Biochemist: The target is a VOC domain-containing protein: MNIIVTSIFVQDQDKALDFYTNTLGFVKKHDVPSGAYRWITVVSPEAQEGTELLLEPNEHPAAKEYQKKLFADGIPVTMFGVPDIQEEYQRLINQGVRFTMKPTKTGDITIAVFDDTCGNLIQIIEQQ

The starting design is an 86-residue minibinder: SMFAEVNYFAYKVLFAAIRGLIELLARGRLTPEIVGRELARGRARVLRQIEKHRSELSDAERRALLRGLEESVRDIRNYFLEQLRQ

In silico complex, binder last:
Amino acid sequence: MNIIVTSIFVQDQDKALDFYTNTLGFVKKHDVPSGAYRWITVVSPEAQEGTELLLEPNEHPAAKEYQKKLFADGIPVTMFGVPDIQEEYQRLINQGVRFTMKPTKTGDITIAVFDDTCGNLIQIIEQQ
Amino acid sequence: SMFAEVNYFAYKVLFAAIRGLIELLARGRLTPEIVGRELARGRARVLRQIEKHRSELSDAERRALLRGLEESVRDIRNYFLEQLRQ
């Protein structure tokens, strides 16, 4: 069994694509139109044949409530790895990204949390 | 609302079809006939879902769901037929 596609809900697919590519540095893999929505996936530039992240519409009422409650409770929806979290933090704040948790060391790990502007909080973890 | 739930069902069915068509295209096994067949299957599933919830949908909502379904099917068909010409 292989994880090929995973998803996060986004409030606006165009805004999400811009943030996930131009701000976070992911690469668009697929973009297939389907009426009012698109099948949009992004990949890590270092692993373009790896697992795809689908930027999924949040139209279902359960999806909207899920995002609202997790965001209000400060709970990140998912986690990404970064090689240098202090450098990534500085780059992202210079682009206007809002962090709800600045880089914080707990034991041997360092984490941060930011607002993706798409209804989600995202956790990042330093991986060296 | 029931409209939002059925609309979600519709785009999840079609998204599953898109993922399958991408896989066949990548393997060099996609044909116009397969595109048509898979989209017809997805369309039929969505039509059954709309009918299942007919009493919970206004006439305007039902028409909007049908219109959205046909737009989605057309967009997906056109996309993959264009990919096959490249």

Where do they meet?

Structural biologist: Mostly along the target's strands and nearby loops. Binder helix 1 runs from target His60 and Pro61, past Glu56 and Pro57, to Trp39 and His30. Helix 3 lies against the target stretch from Val32 to Gly35. All structures and binding changes here are computed predictions, with nothing measured in the lab.

Biochemist: With the start as our reference, what does changing binder isoleucine 22 to leucine do?

Structural biologist: It is predicted to be neutral, so the reference stays. Leucine keeps this helix 1 position against target His30 and Trp39 and also reaches Val32. Either hydrophobic shape seems to fit.

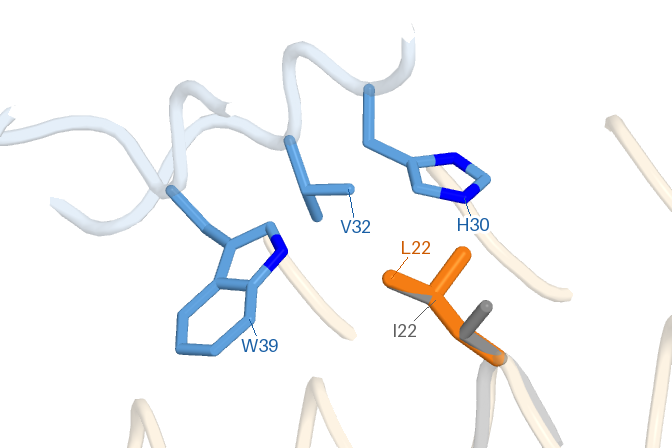
Binder isoleucine 22 to leucine beside target His30, Val32 and Trp39, with the old side chain gray, the new one orange and target residues blue. Only one of the repeated predictions is pictured each time, with dashes for its possible hydrogen bonds; a bond that most other predictions lack is treated as absent in the text.

Biochemist: And isoleucine 22 to threonine, with isoleucine 76 to tyrosine?

Structural biologist: That mutant comes out far behind in the prediction. Binder Thr22 keeps target His30 but loses Trp39. On helix 3, Tyr76 adds contact with target Val32 and a hydrogen bond to Ser34, while binder Phe15 slips off target Arg38 and Pro57. Lost hydrophobic cover or a shift forced by the larger ring could be responsible.

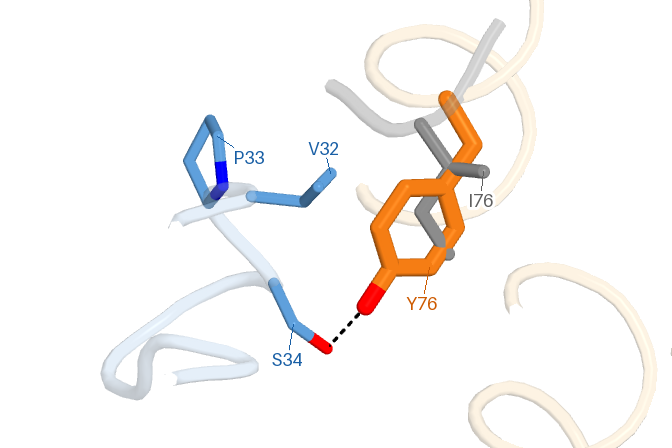
Binder isoleucine 76 to tyrosine, with target Val32, Pro33 and Ser34.

Biochemist: What about glutamate 5 to aspartate and leucine 14 to methionine?

Structural biologist: The pair is predicted to be beneficial and becomes the reference. The shorter Asp5 hydrogen-bonds to target His60, where glutamate rested against it, while residue 14 only grazes target Ser34 either way. Also in helix 1, Asn7 switches its hydrogen bond from target Glu59 to Tyr37, which binder Phe15 now touches too. Neither substitution can be credited alone.

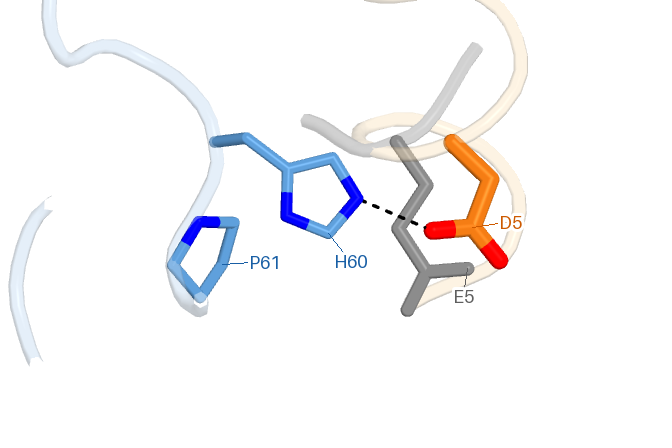
Binder glutamate 5 to aspartate, with target His60 and Pro61.

Biochemist: How about phenylalanine 15 to isoleucine, plus isoleucine 76 to valine?

Structural biologist: The modelled interface deteriorates sharply. Binder Phe15 spans target Tyr37, Arg38, Trp39 and Pro57, whereas isoleucine reaches only Trp39. The binder's hydrogen bonds to Tyr37 and the Pro57 backbone also go. Val76 still meets target Ser34, so losing the broad aromatic ring is the likelier cause.

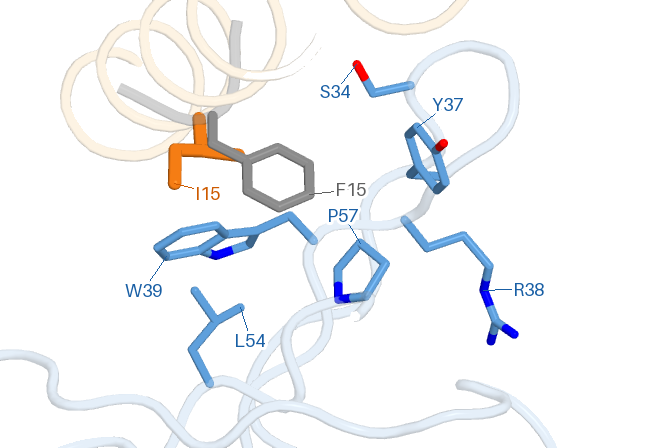
Binder phenylalanine 15 to isoleucine, with target residues including Tyr37, Arg38, Trp39 and Pro57.

Biochemist: What comes of asparagine 7 to histidine and isoleucine 22 to arginine?

Structural biologist: This mutant is predicted to bind far worse. Binder His7 touches target Tyr37 and Glu59 but lacks asparagine's hydrogen bond. Arg22 forms a salt bridge with target Glu52 and leaves Trp39. A charge pair may be poor compensation for hydrophobic packing, though either substitution could carry the cost.

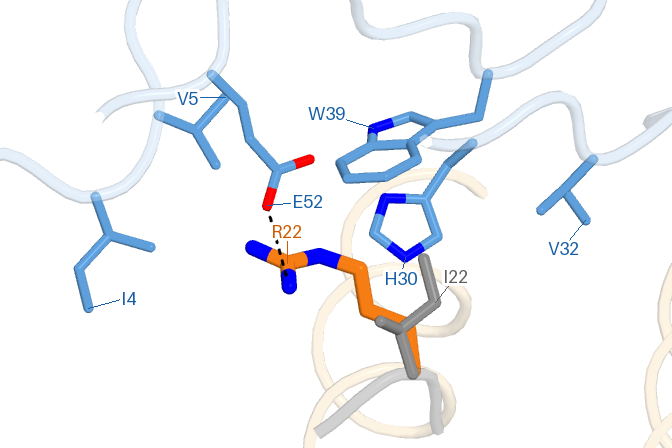
Binder isoleucine 22 to arginine, with target residues including His30, Trp39 and Glu52.

Biochemist: On helix 3, what about tyrosine 79 to asparagine with phenylalanine 80 to tryptophan?

Structural biologist: Together they are predicted to be strongly deleterious. Binder Tyr79 covers target Val32 and Pro33, and asparagine retains only Val32. Trp80 sits more fully against Val32 than phenylalanine does, but binder Asn7 loses its bond to target Tyr37. Aromatic rings stack well on proline, so uncovering Pro33 plausibly matters.

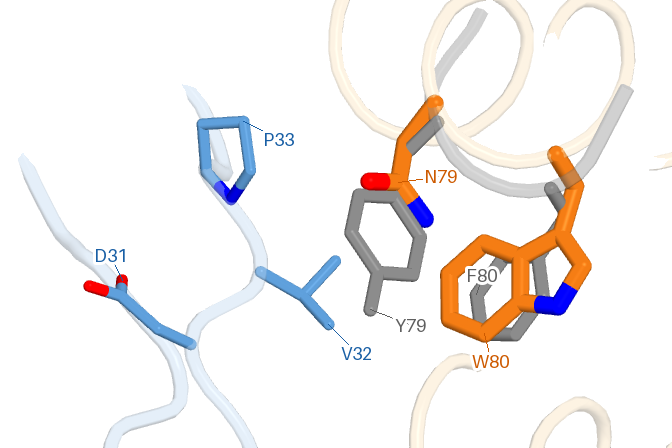
Binder tyrosine 79 to asparagine and phenylalanine 80 to tryptophan, with target Asp31, Val32 and Pro33.

Biochemist: And aspartate 5 to threonine, with lysine 12 to glutamate?

Structural biologist: The mutant comes out behind in the prediction. Binder Lys12 makes a salt bridge with target Glu56, and glutamate puts a negative charge beside that acid instead. Thr5 also gives up the hydrogen bond to target His60. Repulsion is a reasonable explanation, but the two effects aren't separated.

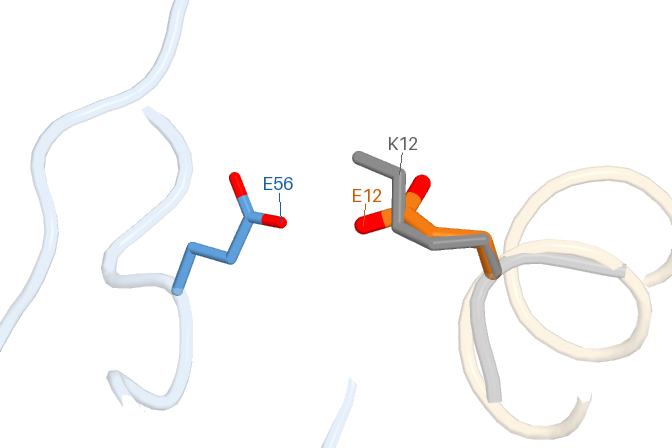
Binder lysine 12 to glutamate, with target Glu56.

Biochemist: How do asparagine 7 to methionine and methionine 14 to tyrosine fare?

Structural biologist: That combination is predicted to bind worse. Binder Met7 lies against target Glu59 without the hydrogen bond to Tyr37, and binder Phe15 loses Tyr37 too. Residue 14 still only skims target Ser34, so the looser hold on Tyr37 may be the problem.

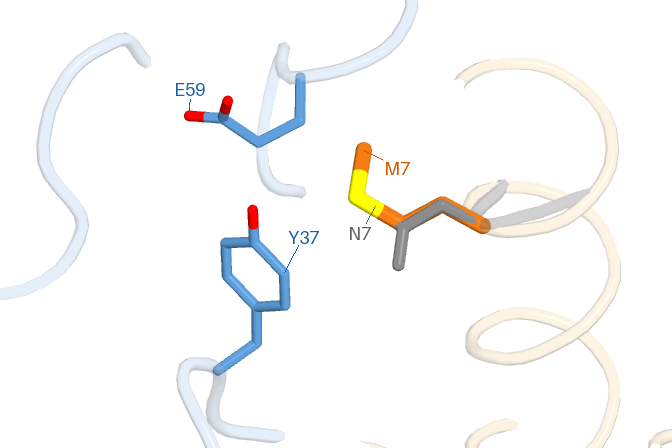
Binder asparagine 7 to methionine, with target Tyr37 and Glu59.

Biochemist: What about isoleucine 18 to arginine and serine 72 to histidine?

Structural biologist: They come out far behind in the prediction. In the reference, binder Ile18 sits against target Val32 and Trp39, and Ser72 hydrogen-bonds to target Ser34. The mutant cannot be placed reliably on the target, so there are no new contacts to interpret. Charge on a hydrophobic patch and crowding near Ser34 are only possibilities.

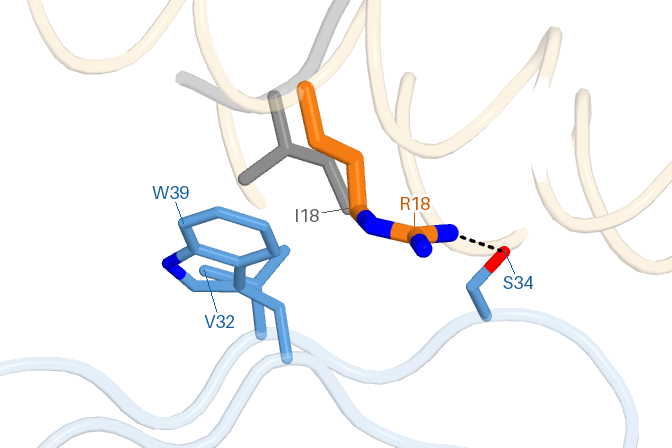
Binder isoleucine 18 to arginine, with target Val32, Ser34 and Trp39.

Biochemist: And arginine 19 to phenylalanine, with serine 72 to threonine?

Structural biologist: Predicted binding is essentially unchanged, and the reference stands. Binder Phe19 keeps target Trp39 and adds Ile4 and Val5. Thr72 touches target Ser34 without the hydrogen bond, and binder Phe15 gains contact with that serine as Ile76 loses it. Gains and losses may cancel, or all be small.

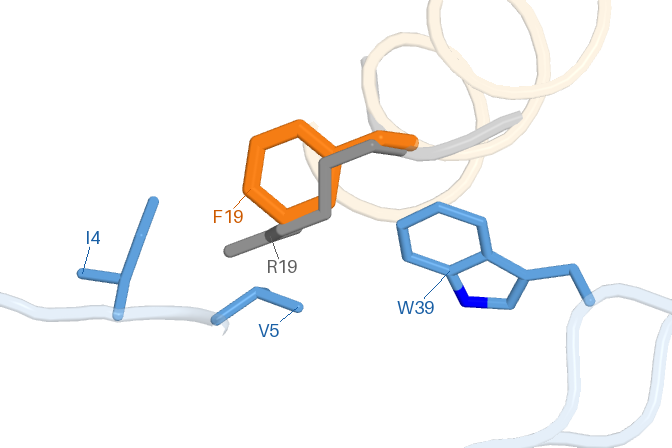
Binder arginine 19 to phenylalanine, with target Ile4, Val5 and Trp39.

Biochemist: What happens with aspartate 75 to serine and tyrosine 79 to glycine?

Structural biologist: The modelled interface deteriorates badly. Binder Ser75 preserves aspartate's contact with target Pro33 and its hydrogen bond to the Gly35 backbone. Gly79, however, has no lasting contact with the target, and glycine tends to destabilize helices. This again suggests that the ring over Val32 and Pro33 is important.

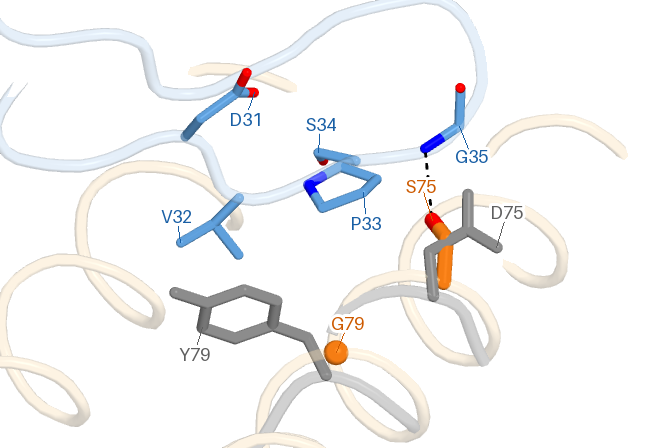
Binder aspartate 75 to serine and tyrosine 79 to glycine, with target Asp31 through Gly35.

Biochemist: Suppose phenylalanine 15 to isoleucine is paired with arginine 19 to alanine?

Structural biologist: That is predicted to be strongly deleterious. Binder Ile15 again holds only target Trp39, which Ala19 scarcely reaches. Binder Tyr8 gains a hydrogen bond to target Glu56, but those to Tyr37 and the Pro57 backbone disappear. Both Ile15 mutants share these losses, which points to the missing phenylalanine without isolating it.

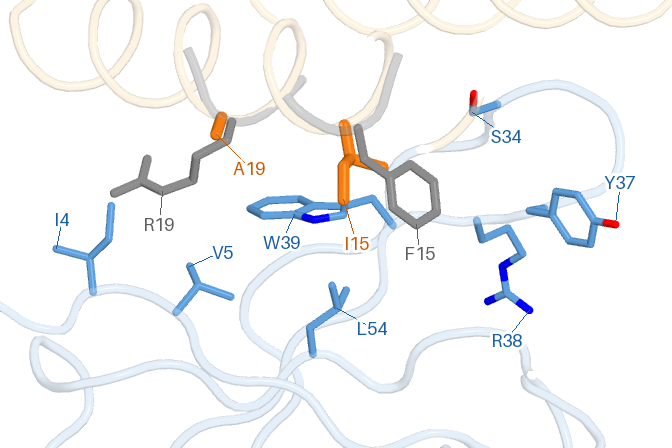
Binder phenylalanine 15 to isoleucine and arginine 19 to alanine, with target residues including Tyr37, Arg38 and Trp39.

Biochemist: What does serine 72 to alanine do by itself?

Structural biologist: It is predicted to be neutral and isn't carried forward. Alanine still rests on target Ser34 but has no hydroxyl, so the hydrogen bond there appears dispensable.

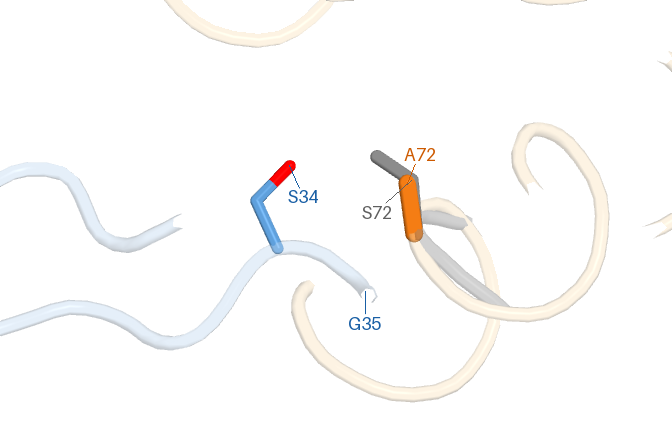
Binder serine 72 to alanine, with target Ser34 and Gly35.

Biochemist: And tyrosine 11 to methionine?

Structural biologist: This mutant is predicted to bind better and becomes the reference. Binder Met11 stays against target Tyr37 and Pro57, though the hydrogen bond to the Pro57 backbone is gone. One turn away on helix 1, Tyr8 now hydrogen-bonds to target Glu56 and touches Glu59. The slimmer, flexible methionine may let its neighbor settle in while preserving the packing.

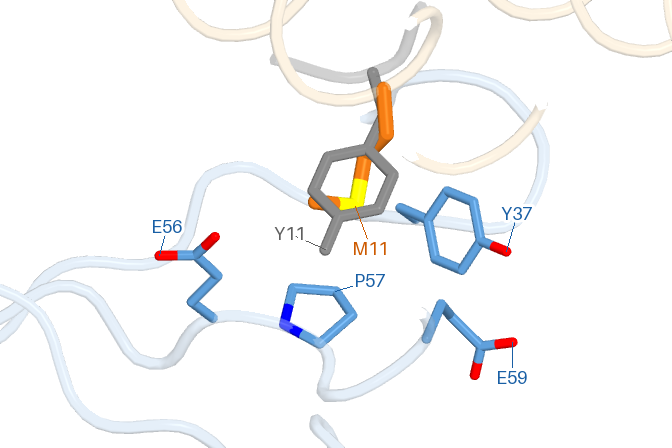
Binder tyrosine 11 to methionine, with target Tyr37, Glu56, Pro57 and Glu59.

Biochemist: How about aspartate 5 to glutamate, with glutamate 71 to alanine?

Structural biologist: The modelled interface improves, making this the reference. Back at glutamate, binder residue 5 trades its hydrogen bond for packing against target His60 and Pro61, and binder Tyr8 gains target Phe9. Residue 71, on helix 3, only brushes target Gly35 in either form. Alanine might favor the helix, but the contacts don't settle which substitution helps.

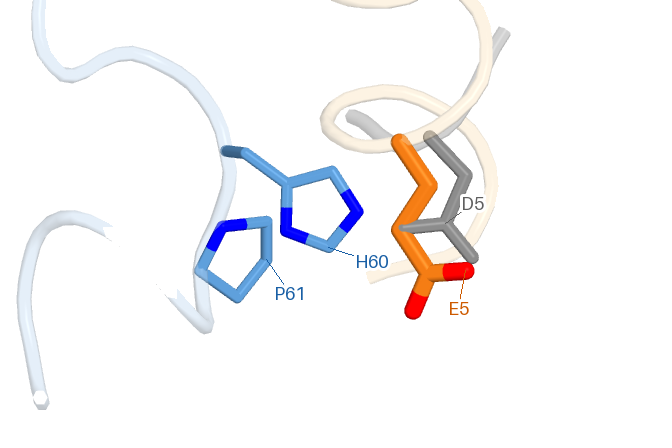
Binder aspartate 5 to glutamate, with target His60 and Pro61.

Biochemist: What about glutamine 49 to arginine?

Structural biologist: It comes out about level in the prediction, so the reference is retained. This position is on binder helix 2, where neither side chain makes sustained contact with the target.

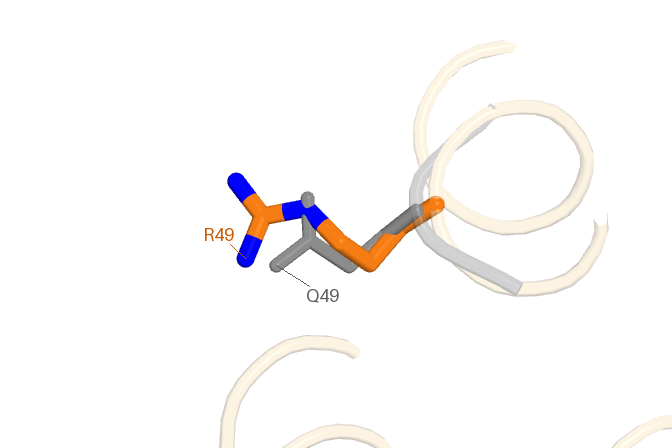
Binder glutamine 49 to arginine, with no target residue near enough to draw.

Biochemist: Which design ranks highest overall?

Structural biologist: The current reference: SMFAEVNYFAMKVMFAAIRGLIELLARGRLTPEIVGRELARGRARVLRQIEKHRSELSDAERRALLRGLEASVRDIRNYFLEQLRQ

It carries tyrosine 11 to methionine, leucine 14 to methionine and glutamate 71 to alanine, with position 5 back at its starting glutamate. It comes out far ahead of the start in the prediction, and its interface is modelled with confidence.

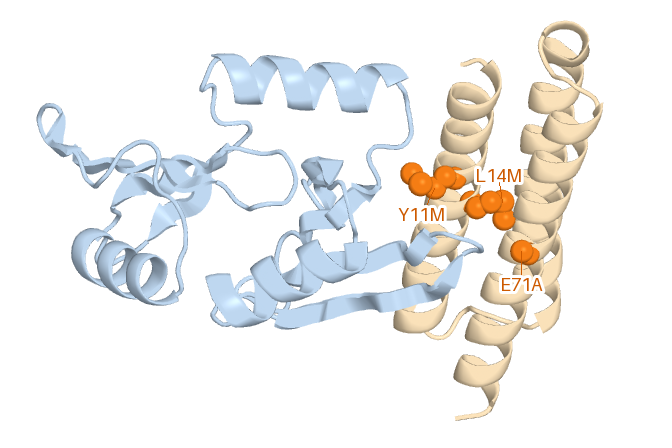
The whole final complex, with the target pale blue, the binder pale orange and side chains that differ from the start as orange spheres.

Biochemist: So what does this target want from a binder?

Structural biologist: The predictions favor hydrophobic cover around target Trp39 and Val32. On binder helix 1, that means an aromatic Phe15, a nonpolar Ile18, and isoleucine or leucine at 22. Position 19 seems to accept arginine or phenylalanine, both large enough to reach Trp39. On helix 3, they favor the Tyr79 ring over target Val32 and Pro33. Much of this is inferred from paired substitutions, whereas the preference for methionine over tyrosine at 11 is seen on its own.

Around that core, the favored binder has Lys12 opposite target Glu56, Tyr8 bonding to the same acid, and Asn7 bonding to target Tyr37. Either acidic residue can serve at binder position 5, and serine or alanine at 72.

The predictions argue against shrinking the binder's rings at 15 and 79, putting polar or charged side chains at 18 or 22, and placing an acid at 12. An extra hydrogen bond or salt bridge does not appear to make up for lost packing in the core.